The target is a spore coat protein U (SCPU) domain-containing protein.

Target sequence: MKTRNHVQRSFKFALASALALGGLVIGADSQAAQATGTFAVGGTVAAACTIEGTPLAFGETINALGGNVDATSVLTATCTNGSPYTIGLNAGATPGATVTTRQMTHSNGTARLNYTLSTIASGGVNWDDIGGTTVAGDTGNGAGQLFTVYGRIPSGQTSAIAGVYSDTITATIDF

Starting nanobody (VHH), numbered sequentially along the chain: QVQLVESGGGLVQPGRSLRLSCAASGYTFISGRRAWYRQAPGKQRELVASILYSGTAYYADSVKGRFTISRDNGKNTVYLQMNSLKPEDTAVYYCNVGAGAYWGQGTQVTVSS

Predicted starting complex, target first:
């Protein structure tokens, strides 16, 4: 029954060359003793994301009495590899609008034009804010990942007046 | 791979409370949005509550004032405190990370007299 570890030291001839040797079985065959020490090296890689987007332009000749008008833009998310993330779109800057009642504001400050933003296809699943039901996301891979924003101006807006309409959407990436 | 494990479901009488837990493993830290969804028989899955890393919480109208979502980032766990339970809260409750990238297996909540 063996209860003992064997510890063995190798004699190194290199040390003996630096010292005079002589001796019996192992002569002063220098005991090449190696000692080792360690020191900690450490750091923390924090999860990080950036998000950038292109403008979504419905065009300059919109006929609000006509059919649906569709347009797209692209968000690019760049997140640390392995980090899950979520992208929400706010209701925009028009007072009183919600993520399901998004509106652009006429340059006169008061007239409104309804539009939608969707995750998959124009007129499809609403792209909610970061706390909402339907948001976009993925797991970061260290490179840019593309998300198409699908915009629609629904048909039948008979109260729309001519002019320039705009809104500003804030995209939030939560990681 | 991230794995999500829900617990705390069960059968309770109306007016009672349950607390659901969702522990994440297979990744040392999940910092992003965590959410609870539920699905009743024959219905579509719906959001119940979501919480951002900052602790900012959002609720479906049907549960506001009764349910509270919270997170413990040190334990990589999210909770749903469900008070004043109604029969309409009967569903399988799922936790979610990454806009549906990861789902738990679900825990049944049944509110019945």

Nothing here has been measured, and every structure and outcome is a computed prediction.

## Step 1: S31T

Ser31, in the binder's CDR1, hydrogen bonds to the backbone of the target's last residue, Phe175. S31T keeps the hydroxyl and adds a methyl group. Predicted affinity after this edit stands below that of the starting design, which remains the reference, meaning the best design so far. The variant has no reliable pose, but branching next to the backbone may make that hydrogen bond harder to form.

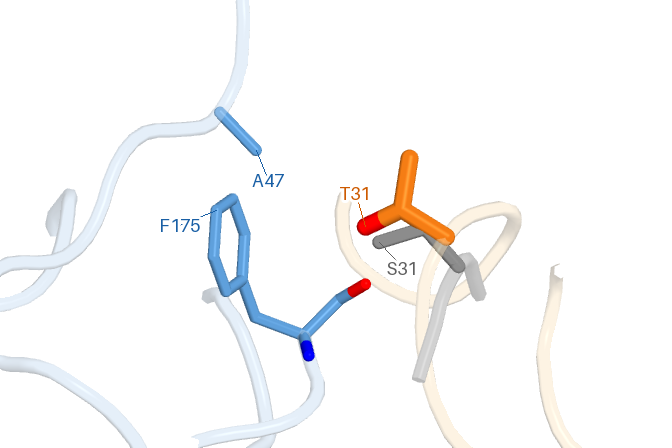
S31T beside target Ala47 and Phe175, with the old side chain in gray, the new one in orange and target residues in blue. Throughout, dashed lines are the polar contacts of just the one model drawn; the text goes by what most predictions agree on, which may be fewer bonds.

## Step 2: Y27W

Y27W enlarges a CDR1 aromatic that rests against target Gly82. With it in place, the binder is predicted to outbind the reference, so Trp27 is carried forward. The indole only grazes target Gly82 and Pro84 at this stage, so the contacts do not really explain the gain.

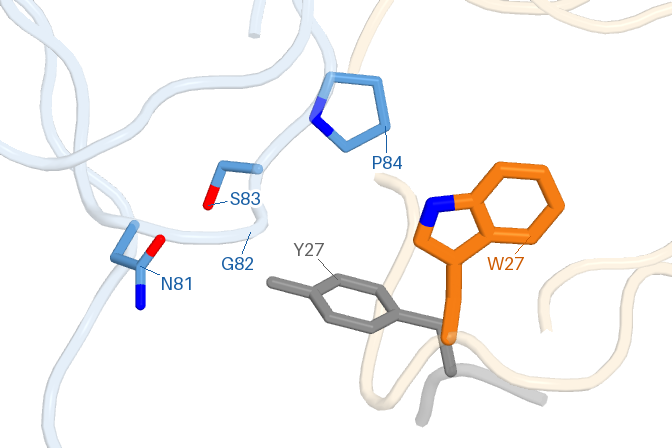
Y27W beside the target stretch from Asn81 to Pro84.

## Step 3: L52A

Leu52 in CDR2 lies against target Ile130 and Asp174, and L52A cuts it back to a methyl group. Compared with the reference, this produces far looser predicted binding. No dependable pose emerges, probably because alanine is too short to supply leucine's nonpolar contact with Ile130.

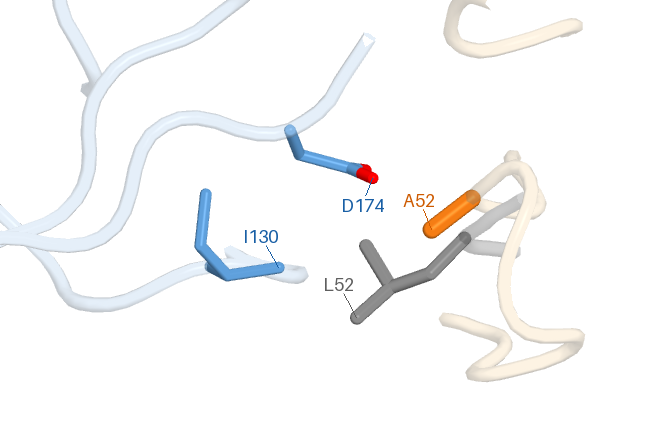
L52A with target Ile130 and Asp174.

## Step 4: S31N

S31N puts an amide in place of the CDR1 hydroxyl that bonds to the backbone of target Phe175. Computed affinity falls far below that of the reference, and the binder's placement becomes uncertain. Asparagine can hydrogen bond too, so the spot may depend on serine's small size as well as its polarity.

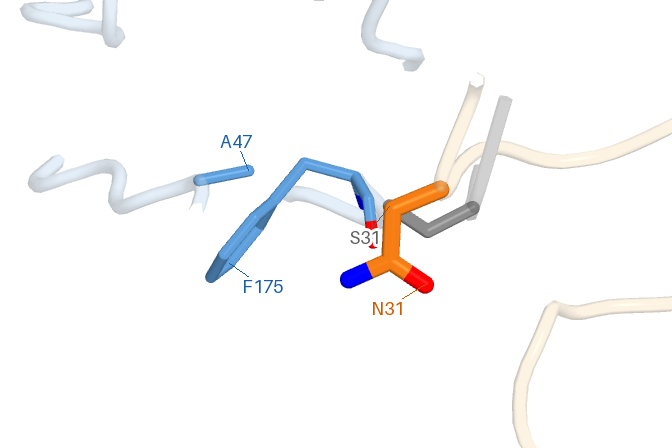
S31N overlaid on the reference pose, near target Ala47 and Phe175.

## Step 5: S31M

S31M trades the same serine, and its bond to target Phe175, for a long, flexible, nonpolar side chain. With this edit, the modelled binder underperforms the reference by a wide margin. There are no trustworthy contacts to inspect, but threonine, asparagine and methionine are all larger than serine, which suggests limited room.

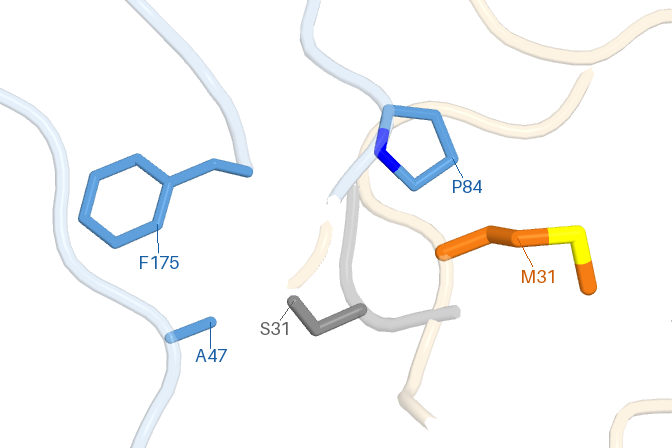
S31M overlaid on the reference pose, with target Ala47, Pro84 and Phe175.

## Step 6: R33K

Arg33 in CDR1 leans on target Thr86 and hydrogen bonds to the backbone of Ile130 and Gly132, while its own backbone bonds to target Asp174. R33K keeps the positive charge. Against the reference, it produces much weaker predicted binding, with no settled pose. Charge alone seems insufficient: arginine's flat guanidinium donates hydrogen bonds with a reach and geometry that lysine's amine probably cannot copy.

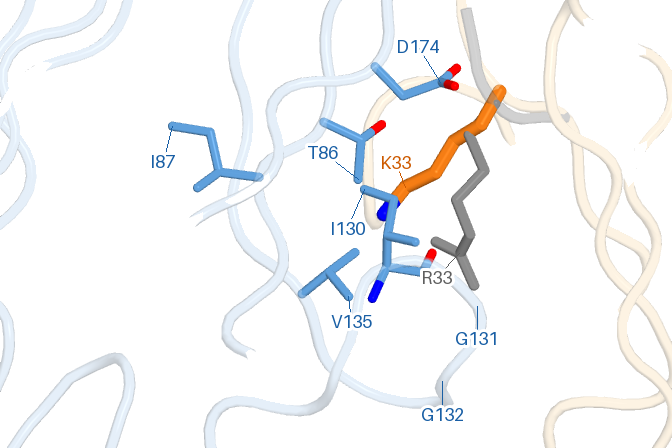
R33K overlaid on the reference pose, among target residues including Thr86, Ile130, Gly132 and Asp174.

## Step 7: G32Y

Gly32 in CDR1 makes only glancing contact with target Asp174 and Phe175, and G32Y gives it a large aromatic ring. Expected affinity afterward stands far below that of the reference. The complex is too uncertain to interpret, though the ring may crowd the interface or disturb a loop shape that needs glycine.

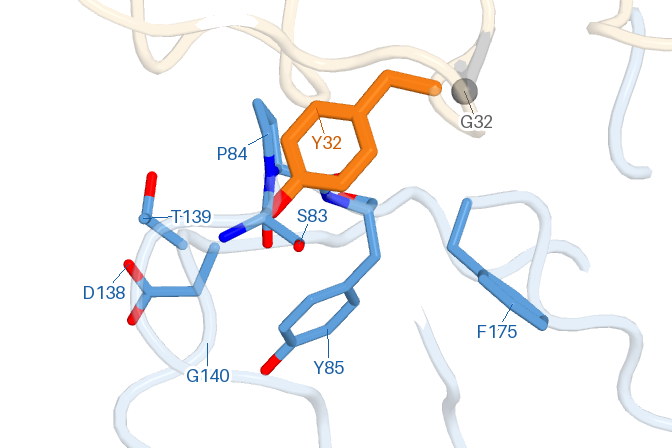
G32Y overlaid on the reference pose, with target residues including Pro84, Tyr85, Asp138 and Phe175.

## Step 8: G32N

G32N places a smaller, polar side chain on that glycine next to target Asp174 and Phe175. With it, the binder is predicted to fall well short of the reference and cannot be placed reliably. Asparagine often tolerates the unusual backbone angles that glycine adopts, so lack of space is a plausible reason, although loop shape remains possible.

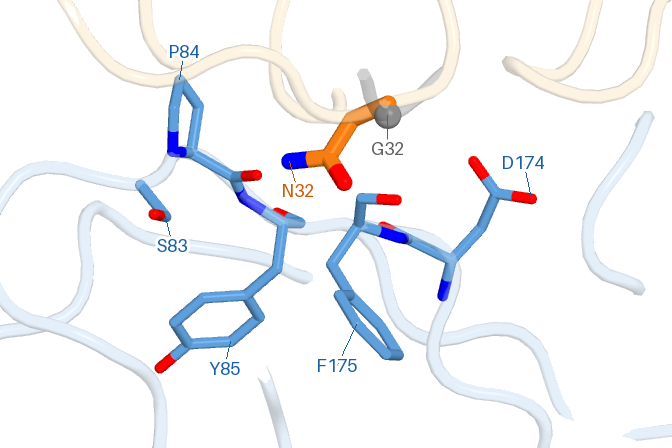
G32N overlaid on the reference pose, with target Ser83, Pro84, Tyr85, Asp174 and Phe175.

## Step 9: Y53R

Tyr53 in CDR2 hydrogen bonds through its backbone to target Asp174. Y53R replaces the ring with a long, positively charged side chain. Compared with the reference, it produces far tighter predicted binding and is carried forward alongside Trp27.

Arg53 keeps the bond to Asp174 and adds one to the backbone of target Phe175. That addition likely contributes, and a positive charge should also suit the neighborhood of an aspartate and the end of the target chain.

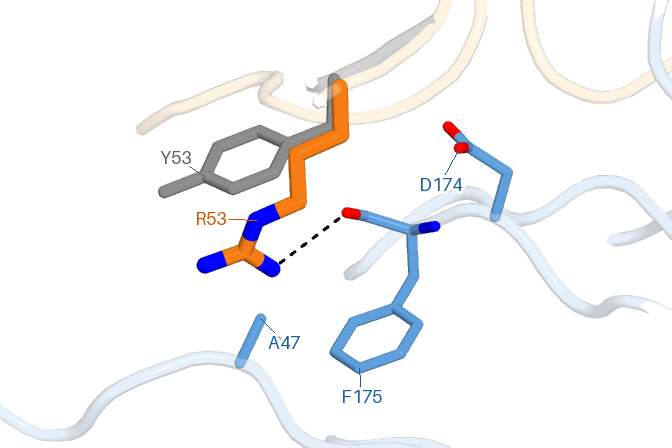
Y53R with target Ala47, Asp174 and Phe175.

## Step 10: R33Q

In the new reference, binder Arg33 lies against target Thr86 and Val135, bonds to the Gly132 backbone, and retains its main-chain bond to Asp174. R33Q substitutes a shorter, neutral amide. Modelled affinity ends up far below that of the reference, without a credible pose. Glutamine can donate hydrogen bonds, but it presumably cannot span the same stretch of target.

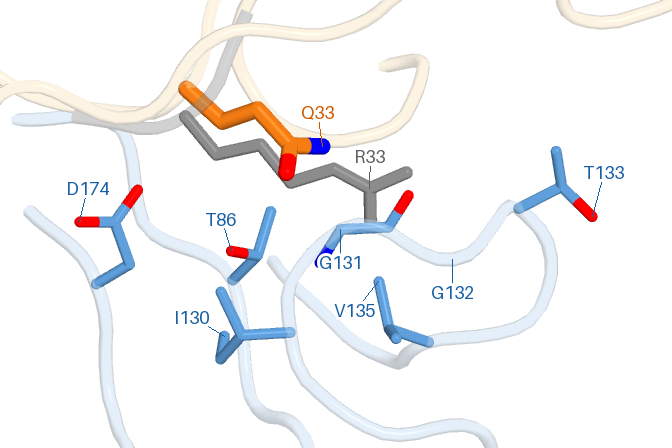
R33Q with target Thr86, Ile130 through Thr133, Val135 and Asp174.

## Step 11: G32P+R33G

G32P+R33G stiffens the CDR1 position that brushes target Asp174 and Phe175, and removes the side chain that reaches Thr86, Gly132 and Val135. With both in place, the binder is expected to trail the reference badly. Its pose is unresolved, and the effects cannot be separated. Losing arginine could be enough, while proline may also distort the loop.

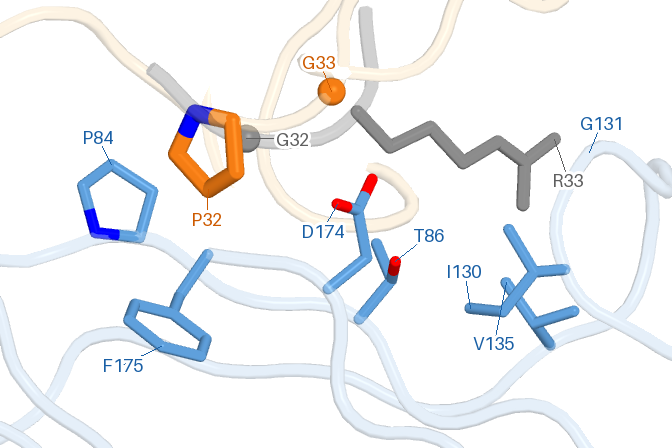
G32P+R33G with target residues including Thr86, Val135, Asp174 and Phe175.

## Step 12: Y58T+G98A

Y58T+G98A shrinks a CDR2 residue resting on target Gly131 and adds a methyl to a CDR3 glycine that skims target Pro84, Tyr85, Thr86, Gly137 and Asp138. Relative to the reference, the pair produces tighter computed binding, and both edits are kept.

Thr58 still contacts Gly131, Ala98 now sits against Asp138, and binder Ile30 gains contact with target Pro84. The methyl may fill a small gap, but neither edit is tested alone, so neither can claim the gain.

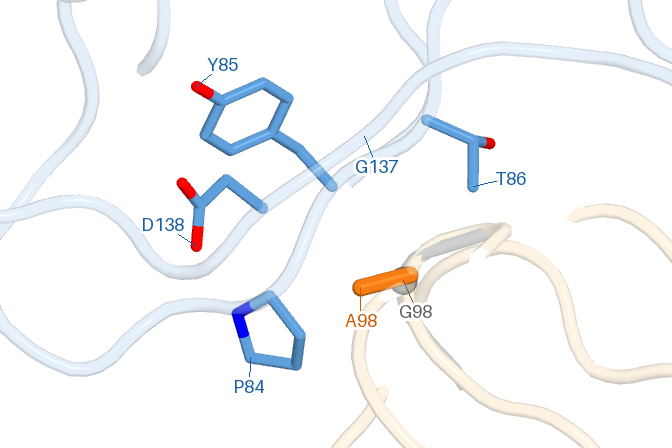
G98A with target Pro84, Tyr85, Thr86, Gly137 and Asp138.

## Step 13: G32M

G32M puts a flexible, unbranched side chain on the CDR1 glycine that lightly touches target Asp174 and Phe175. Predicted affinity drops far below that of the updated reference. No clear pose results. Aromatic, polar and now aliphatic replacements behave alike, which points to a need for glycine's size or backbone freedom.

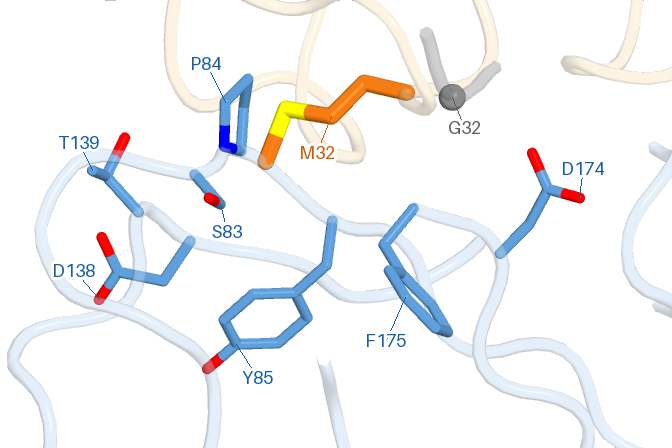
G32M overlaid on the reference pose, with target residues including Pro84, Asp138, Asp174 and Phe175.

## Step 14: R33H

Binder Arg33 now contacts target Thr86 and Val135 and bonds to the Ile130 and Gly132 backbone, with its main chain still holding Asp174. R33H swaps in a compact, mostly neutral ring. With it, the binder is modelled to underperform the reference heavily, and its position is uncertain. Like lysine and glutamine, histidine probably lacks arginine's combination of length and hydrogen bond donors.

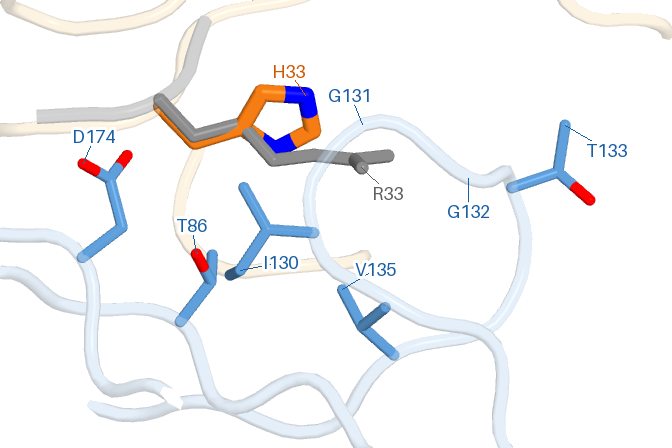
R33H with target Thr86, Ile130 through Thr133, Val135 and Asp174.

## Step 15: G32I+Y102D

G32I+Y102D adds a branched side chain in CDR1 beside target Asp174 and Phe175, and replaces a CDR3 tyrosine that both touches and hydrogen bonds to target Thr139. Compared with the reference, the pair produces far looser predicted binding and no interpretable pose. The earlier Gly32 results make isoleucine a suspect, but Asp102 also gives up the ring and may be repelled by target Asp138, so the cause stays open.

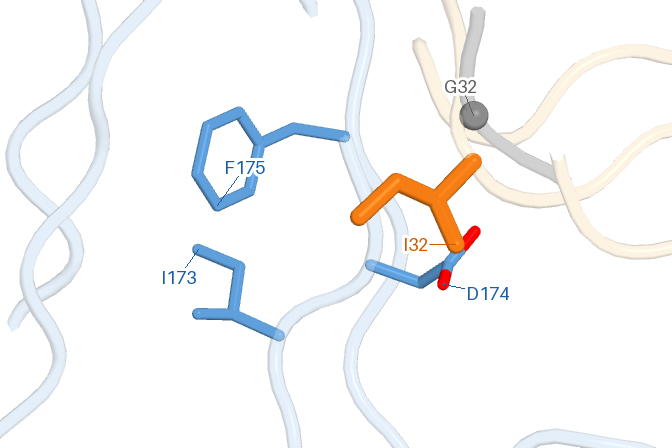
G32I overlaid on the reference pose, with target Ile173, Asp174 and Phe175.

## What the predictions favor

The best design overall comes from step 12 and carries Y27W+Y53R+Y58T+G98A. It is predicted to bind far better than the starting nanobody, and its interface is modelled with confidence.

Final sequence: QVQLVESGGGLVQPGRSLRLSCAASGWTFISGRRAWYRQAPGKQRELVASILRSGTATYADSVKGRFTISRDNGKNTVYLQMNSLKPEDTAVYYCNVAAGAYWGQGTQVTVSS

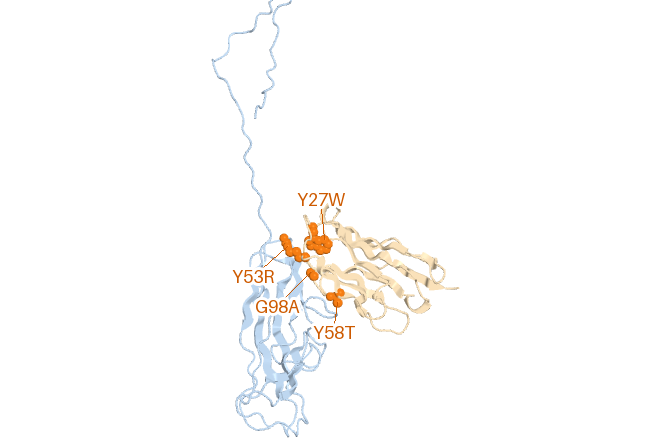
The final complex, with the target in pale blue, the binder in pale orange and side chains that differ from the start as orange spheres.

The predictions favor a binder that hydrogen bonds to the target's exposed backbone. Binder Arg33, Ser50 and Tyr37 do this along the target loop from Ile130 to Thr133, and Arg53 does it at Phe175. Both arginines also hold target Asp174 through their main chains.

Packing surrounds those bonds. Binder Leu52 covers target Ile130, Leu47 and Thr58 line the same loop, and Trp27, Ile30 and Val97 gather around target Pro84. In CDR3, the small Ala98 and Ala99 and the aromatic Tyr102 meet the target between Val135 and Thr139. Of these, only positions 27 and 52 are tested individually, and both favor the larger side chain tried.

The predictions argue against shortening Leu52 to alanine, replacing Arg33 even with lysine, or adding bulk at Ser31 or Gly32. Those last two are not prominent contacts in the final model, yet every replacement tried lowers predicted affinity, so the favored CDR1 keeps two small residues just ahead of its arginine.